Redesigning an antibody Fv against a Caulobacter AraC-type DNA-binding protein

The target, an AraC-type DNA-binding protein from Caulobacter sp. UNC279MFTsu5.1: MDDNAARPVKSRPGGLAPWQERKVLHHVSEHLGRSIQIRDLAGLTGLSVGHFSRRFRGSFGLTPRAYLIRRRLEYAKTLLMQTPSHLCQIALASGFSDQSHMSRTFQAIVGSTPTRWRRERAPHPTP

The starting Fv: VH: QVQLKQSGPGLVQPGGSLSITCTVSGFSLKEFDMHWVRQSPGKGLEWLGVIQRTGISLYNTPFTSRLSINKDNSKSQVFFKMNSLQSNDTAIYYCARLGGLEPDKLAYWGQGTLVTVSA VL: DIQMTQSPVILSVSPGERVSFSCRASQSILIDVHWYQQRTNGSPRLLIKYASILLSGIPSRFSGSGSGTDFTLSINSVESEDIADYYCQQRLHFPLTFGAGTKLELK

Modelled complex:
């Protein structure tokens, strides 16, 4: 049982309390390659989704969704560089709903398609 | 009951190959990643790689050219193969489920496989 | 690769003493550190996940703390069964990496 279950939670001005941050980070790390719903993260903190999102941004500098996307893209880059796996498999392993979602998000944030990015950086040839 | 059982110890000649089978029970390989870690007196605990629940294998950089990890979900088996062993590859090799989605689940390790590379 | 530096190499203590194990990461790993115990001839055993979460079945004398780069495992009152090697592991970035370990032994 959490030590905090018996005491009032004190939030930082503009951010999540330390115990809230730890629960959220724990859940994200354990579920990164799977489905994560923002309402479930908010539930861990005892906050509404709206309040959670504002507090999360106070603590992490990003919205919860943007943070998840950035974590997932770093994992996808690792798989693109170090494996010959097909993009559809990499997308699912990285927690994206499908290859199209990963490719659009990757291009928007990284600046090139996953295929081009891999070709320029991987030590082995890929189509 | 989660169990990871590894095939027995190996004596390998320099330049030879190592194969270890990790047979799991109490959980599905479709739902959990399976890691391989070795332990030697000189290097301590060293992460070798993982086969993800989705089937992608990822290897620590020094092993990429000589390590292959595969699995058969229906047989609940993970297969570890490493080629070109030298004396510094002498170690205990572990398969492991290094944590789970459930909050109170322990990490589960196989019993280990002692591999000796004799000159 | 993220280096995990554990100190000291050996802790020699009497039963009942409080001990602390230090682990430092070469860059921030947030809270993504696990602590393992390994007794002689045994496989590693997870004690603490994500810096501070004690696994069920692990005695309450064990605790973990830290975030960012500096992490601590503590045993409030050492018992003879705690004599083992202790390892930290980061899990935020591939490749996963372990510290070199700290040996806890009796005086």
């Amino acid at each position: 049982m959490d030590d905090n279950a018996a005491r009032p939670v004190k939030s930082r001005p503009g951010g999540l309390a330390p115990w809230q941050e730890r629960k959220v980070l724990h859940h994200v790390s354990e579920h990164l390659g799977r489905s994560i719903q923002i309402r479930d993260l908010a539930g861990l903190t005892g906050l509404s989704v709206g309040h959670f999102s504002r507090r999360f941004r106070g603590s992490f500098g990003l919205t919860p969704r943007a943070y998840l996307i950035r974590r997932r893209l770093e994992y996808a880059k690792t798989l693109l560089m170090q494996t010959p796996s097909h993009l559809c498999q990499i997308a699912l392993a990285s927690g994206f709903s499908d290859q199209s979602h990963m490719s659009r998000t990757f291009q928007a944030i990284v600046g090139s398609t996953p295929t081009r990015w891999r070709r320029e950086r991987a030590p082995h040839p890929t189509p | 009951q989660v169990q990871l059982k590894q095939s027995g110890p190996g004596l390998v000649q320099p330049g030879g190959s190592l194969s270890i089978t990790c047979t799991v029970s109490g959980f599905s390989l479709k739902e959990f990643d399976m890691h391989w870690v070795r332990q030697s007196p000189g290097k301590g605990l060293e992460w070798l790689g993982v086969i993800q629940r989705t089937g992608i294998s990822l290897y620590n950089t020094p092993f990429t050219s000589r390590l292959s990890i595969n699995k058969d979900n229906s047989k609940s088996q993970v297969f570890f193969k490493m080629n070109s062993l030298q004396s510094n590859d002498t170690a205990i090799y572990y398969c492991a489920r290094l944590g789970g989605l459930e909050p109170d689940k322990l990490a589960y390790w196989g019993q280990g496989t002692l591999v000796t590379v004799s000159a | 690769d993220i280096q995990m530096t554990q100190s000291p190499v050996i802790l020699s203590v009497s039963p009942g003493e409080r001990v602390s194990f230090s682990c430092r990461a070469s860059q921030s790993i947030l809270i993504d550190v696990h602590w393992y115990q390994q007794r002689t001839n045994g496989s590693p055993r997870l004690l603490i996940k994500y810096a501070s979460i004690l696994l069920s079945g692990i005695p309450s004398r064990f605790s973990g703390s830290g975030s960012g780069t500096d992490f601590t495992l503590s045993i409030n009152s050492v018992e003879s069964e705690d004599i083992a090697d202790y390892y930290c592991q980061q899990r935020l970035h591939f490749p996963l990496t372990f510290g070199a370990g700290t040996k806890l032994e009796l005086k």

The site is mostly helical. One side is largely polar, with target R22, H26, S29, E30, H31 and R34 alongside L25. Target Y67 and R71 lead into a more hydrophobic stretch of Y75, T78, L79, I90 and A93, mixed with Q82, T83, S85 and Q89. Numbering is sequential along each chain and follows no antibody scheme. All structures and outcomes here are computed, and none has been confirmed by experiment. Each variant is made from, and compared with, the best design so far.

Variant 1. Given heavy-chain G100L and light-chain I53E+L92F, the model expects improved binding. Heavy-chain L100 packs against target E30 and makes a backbone hydrogen bond to it, where glycine only grazed it. Light-chain E53 turns a packing contact with target H26 into a hydrogen bond, and light-chain F92 lies against target R71, as aromatic rings often do with arginine. Target E30 also trades its salt bridge with light-chain K49 for one with light-chain R91. The gain can't be divided among the three replacements, and all are carried forward.

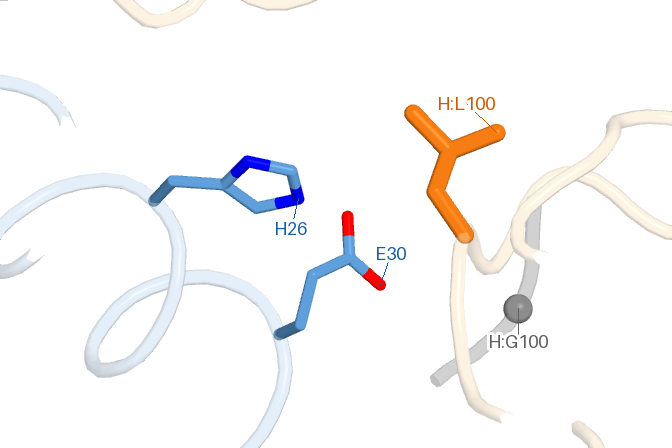
Heavy-chain G100L near target H26 and E30, with the old side chain gray, the new one orange and target residues blue. These views use one predicted model apiece and draw its polar contacts as dashes; the text follows the consensus of the predictions, so the two can differ.

Variant 2. Heavy-chain R53S+L101Q with light-chain E53T appears to impair predicted binding severely. Beforehand, heavy-chain R53 hydrogen-bonds to the backbone of target G33, heavy-chain L101 rests on target E30 and H31, and light-chain E53 bonds to target H26. The model can't place the variant reliably, so it is only an inference that serine and threonine are too short to keep those bonds.

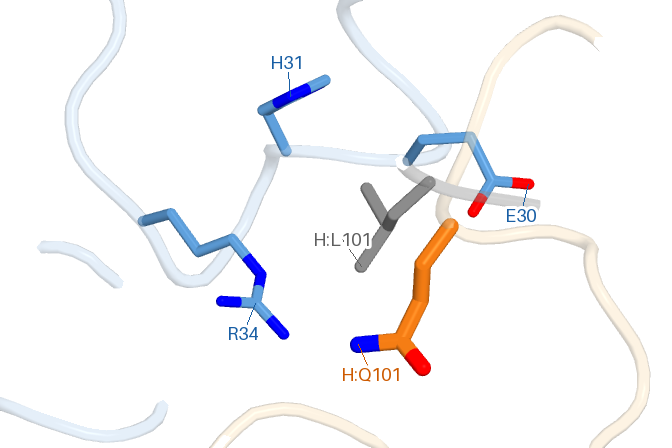
Heavy-chain L101Q overlaid on the earlier pose, with target E30, H31 and R34.

Variant 3. The calculations indicate that heavy-chain K30T+E102R strongly disfavors complex formation. Neither position touches the target consistently, before or after, so the contacts don't explain it. Reversing a charge in CDR-H3 might alter the loop's shape or electrostatics, but that is a guess.

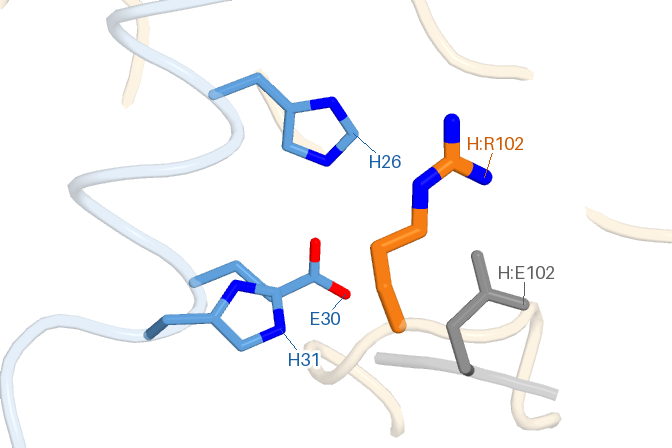
Heavy-chain E102R with target H26, E30 and H31.

Variant 4. Given heavy-chain S57N+L58I and light-chain Y50N, the model expects much weaker binding. Heavy-chain S57 only brushes target T83, but heavy-chain L58 sits against target T78 and Q82, and light-chain Y50 covers target H26, S29 and E30, hydrogen-bonding to the last. No dependable pose emerges afterward. Asparagine can't match the surface of a tyrosine ring, which makes that replacement a plausible suspect, though it isn't tested alone.

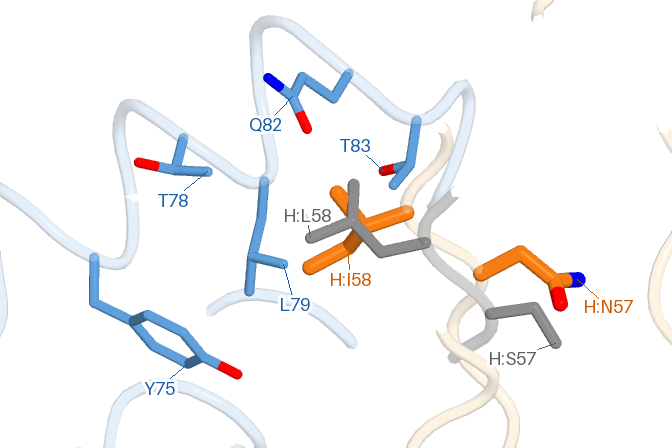
Heavy-chain S57N+L58I with target Y75, T78, L79, Q82 and T83.

Variant 5. Heavy-chain I56Y+L58Q appears to weaken modelled binding greatly. Heavy-chain I56 nestles among target L79, T83, S85, Q89 and I90, with heavy-chain L58 on the adjoining surface. The variant's placement is uncertain, but tyrosine may be too bulky for the first spot, or glutamine too polar for the second.

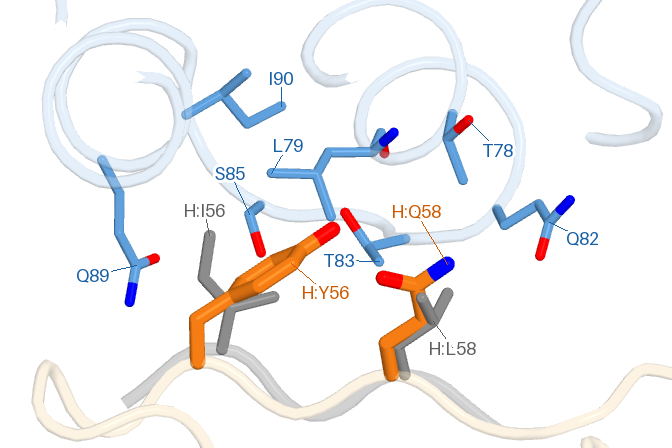
Heavy-chain I56Y+L58Q overlaid on the earlier pose, with target T78, L79, Q82, T83, S85, Q89 and I90.

Variant 6. By calculation, heavy-chain F32K+T54N makes the complex far less favorable. Heavy-chain F32 hardly reaches target R34, while heavy-chain T54 packs against target A93. There is no trustworthy structure to show new contacts. Lysine could repel target R34 or unsettle CDR-H1, and asparagine lacks the methyl group that threonine can offer an alanine.

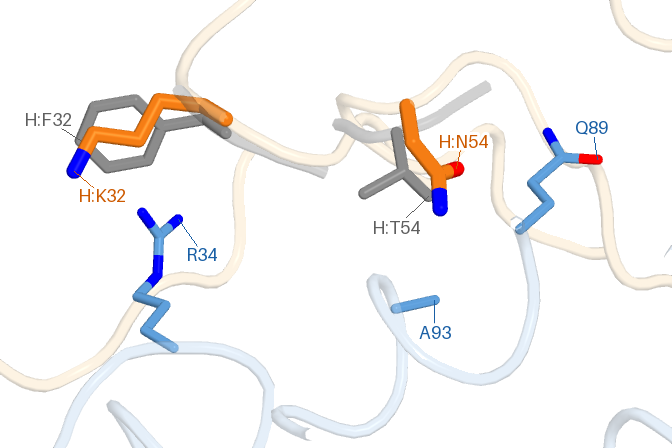
Heavy-chain F32K+T54N overlaid on the earlier pose, with target R34, Q89 and A93.

Variant 7. With heavy-chain G99Q and light-chain L30E added to variant 1, the model expects stronger binding. Light-chain E30 keeps leucine's contact with target L25, adds packing and a hydrogen bond with target Y67, and forms a salt bridge with target R71. Glutamate suits such a spot because its methylenes can pack while its carboxylate reaches polar partners. Heavy-chain Q99 only skims target E30 and R34, so the contacts point toward the light chain without proving it. Both replacements are kept.

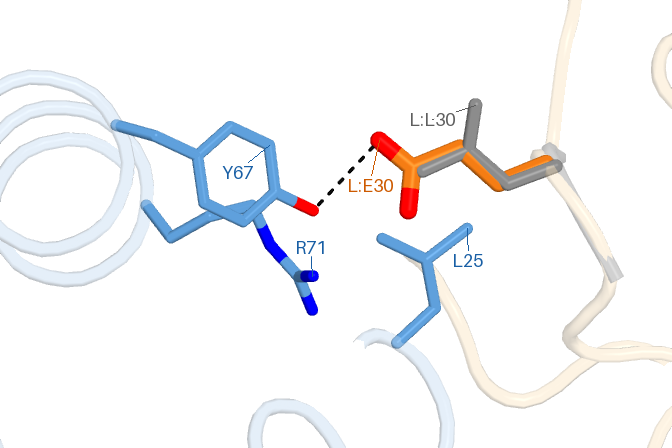
Light-chain L30E with target L25, Y67 and R71.

Variant 8. Heavy-chain Q52W+L101E with light-chain D32H appears to impair predicted binding badly. Heavy-chain W52 exchanges a hydrogen bond to target Y75 for contact with target L79, and heavy-chain E101 gives up leucine's packing but gains a salt bridge to target R34. Light-chain position 32 makes only glancing contact either way. Meanwhile heavy-chain I56 loses target L79 and T83, perhaps crowded out by the tryptophan. A new salt bridge is evidently no guarantee of a better design.

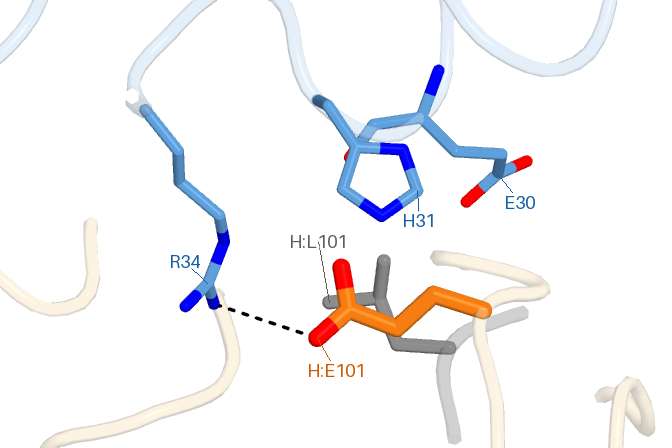
Heavy-chain L101E with target E30, H31 and R34.

Variant 9. The calculations indicate that heavy-chain Q52L+Q99R+L100I is roughly neutral toward complex formation. Heavy-chain L52 drops the bond to target Y75 and leans on target L79. Heavy-chain R99 forms a salt bridge with target E30 but sits near the like charge of target R34. Light-chain R91 loses its own bridge to target E30, and heavy-chain I100 scarcely meets that residue. Gains and losses may cancel, and variant 7 remains the best design so far.

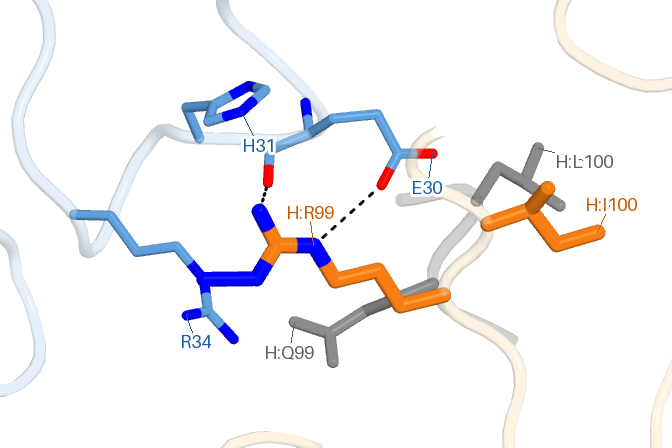
Heavy-chain Q99R+L100I with target E30, H31 and R34.

Variant 10. Given heavy-chain Q52L+T54V and light-chain I31V, expected binding improves. Heavy-chain L52 again swaps target Y75 for L79. Heavy-chain V54 packs against target A93, which threonine by now only grazes, and makes a backbone hydrogen bond to target Q89. Both put aliphatic groups on hydrophobic surface. Light-chain V31 retains target R22 and L25, while light-chain E53 gains a salt bridge to R22, possibly because valine leaves more room. All three are carried forward.

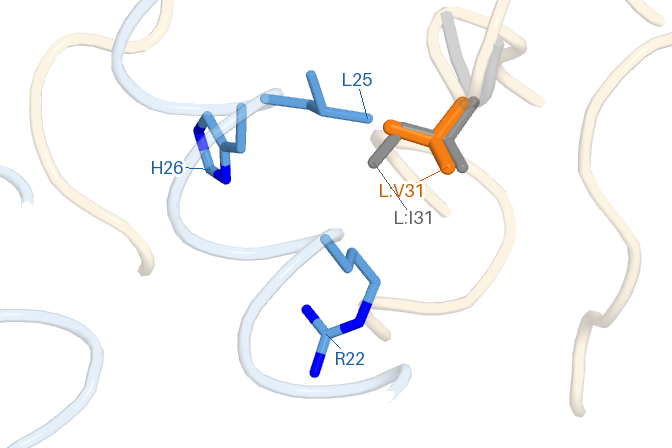
Light-chain I31V with target R22, L25 and H26.

Variant 11. Heavy-chain E31N with light-chain V31I appears to have little effect on predicted binding. Heavy-chain N31 keeps the backbone hydrogen bond to target R34 but loses the salt bridge. Light-chain I31 adds contact with target H26, while light-chain S52 and E53 lose their bonds to target R22. Those polar links may contribute little, or added packing may compensate. Neither replacement is kept.

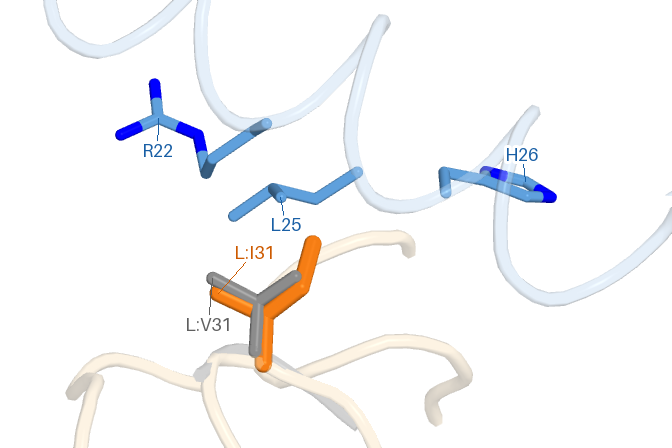
Light-chain V31I with target R22, L25 and H26.

Variant 12. In the calculations, heavy-chain L58R+Q99R with light-chain S52G heavily disfavors the complex. It removes a leucine lying on target Q82 and T83 and a serine bonded to target R22, and the model finds no convincing arrangement. Heavy-chain Q99R is tolerated in variant 9, although in different company, so suspicion falls more on the other two.

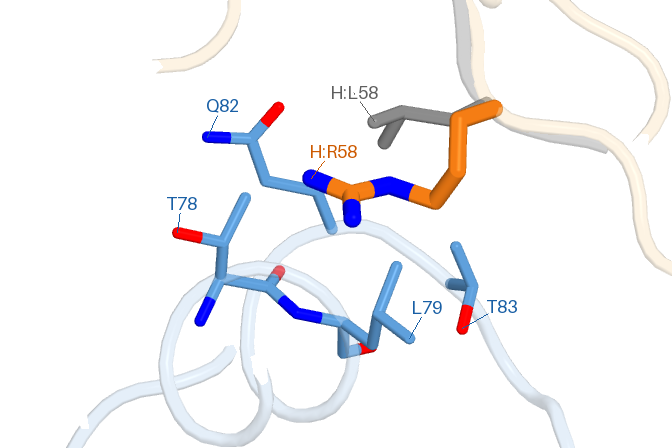
Heavy-chain L58R overlaid on the earlier pose, with target T78, L79, Q82 and T83.

Variant 13. Given heavy-chain G55N+L100M+L101M, the model expects essentially unaltered binding. Heavy-chain N55 stays at the fringe of target Q89, and heavy-chain M100 keeps the backbone bond to target E30. Heavy-chain M101 still covers target H31 and R34, though no longer E30. Methionine seems an adequate stand-in for these leucines, but variant 10 stays the best design so far.

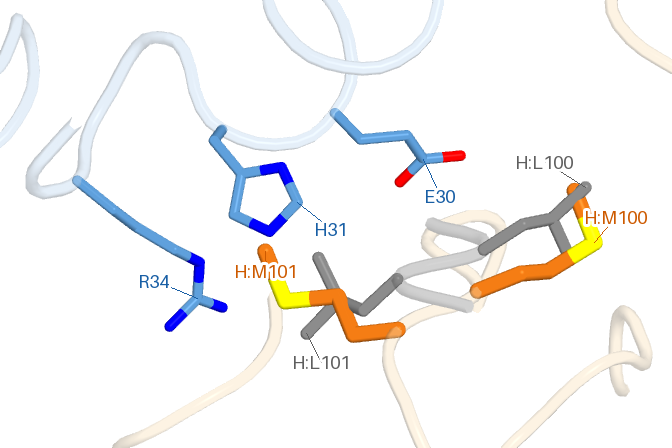
Heavy-chain L100M+L101M with target E30, H31 and R34.

Variant 14. Heavy-chain L52M with light-chain D32L appears to impair modelled binding. Heavy-chain M52 meets target L79 as leucine does. Light-chain L32 touches target S29 but can't reproduce aspartate's hydrogen bond. Light-chain E30 also loses its bridge to target R71, and light-chain E53 its bond to target H26. The losses cluster on the light chain, suggesting that the aspartate helps organize that side.

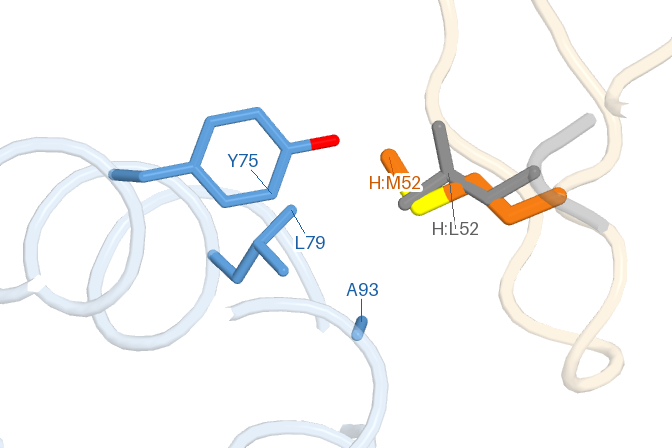
Heavy-chain L52M with target Y75, L79 and A93.

Variant 15. The calculations indicate that heavy-chain I56G with light-chain D32T+K49S disfavors complex formation. Glycine gives up isoleucine's broad packing, leaving faint contact with target S85 and Q89. Light-chain T32 loses the bond to target S29, and light-chain S49 hardly reaches target H26, where lysine packed. Target R71 also slips away from light-chain E30 and F92. Any of these could contribute.

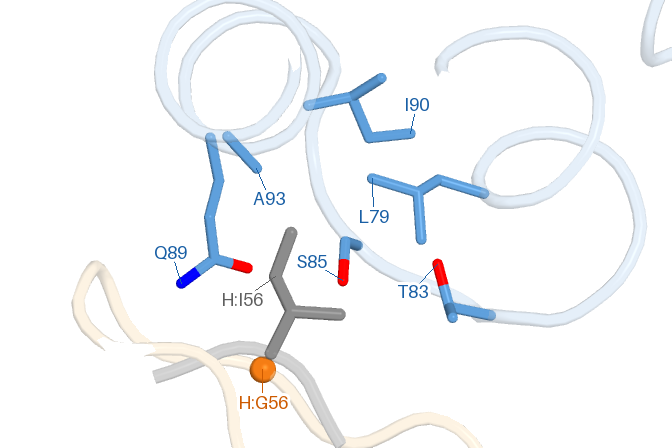
Heavy-chain I56G with target L79, T83, S85, Q89, I90 and A93.

The best design overall is variant 10, carrying heavy-chain Q52L+T54V+G99Q+G100L and light-chain L30E+I31V+I53E+L92F. It is predicted to bind far better than the starting Fv, and its interface is modelled with confidence.

Its sequence: VH: QVQLKQSGPGLVQPGGSLSITCTVSGFSLKEFDMHWVRQSPGKGLEWLGVILRVGISLYNTPFTSRLSINKDNSKSQVFFKMNSLQSNDTAIYYCARLQLLEPDKLAYWGQGTLVTVSA VL: DIQMTQSPVILSVSPGERVSFSCRASQSIEVDVHWYQQRTNGSPRLLIKYASELLSGIPSRFSGSGSGTDFTLSINSVESEDIADYYCQQRFHFPLTFGAGTKLELK

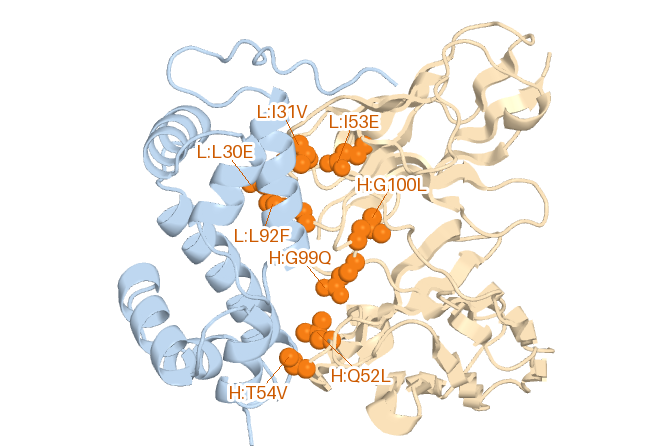
The whole final complex, with the target pale blue, the binder pale orange and side chains that differ from the start as orange spheres.

On the heavy chain, the predictions favor medium-sized aliphatic side chains in CDR-H2: L52 on target L79, V54 on target A93, I56 between target L79 and I90, and L58 on target Q82 and T83. In CDR-H3, leucine or methionine serves at positions 100 and 101, against target E30, H31 and R34. Heavy-chain R53 supplies a hydrogen bond to the backbone of target G33.

On the light chain, they favor acidic residues with specific partners: E30 for target Y67 and R71, D32 for target S29, and E53 for target R22 and H26. Light-chain aromatics add packing, with Y50 over target H26, S29 and E30, F92 on target R71, and F94 on target Y75 and T78. Valine or isoleucine fits light-chain position 31.

The predictions argue against tyrosine or glycine at heavy-chain 56, tryptophan at heavy-chain 52, and replacing heavy-chain L58, light-chain D32 or light-chain Y50. Polar residues at heavy-chain 101 also appear only in poorer variants. Each warning comes from replacements made in combination, so treat it as a lead to test on its own.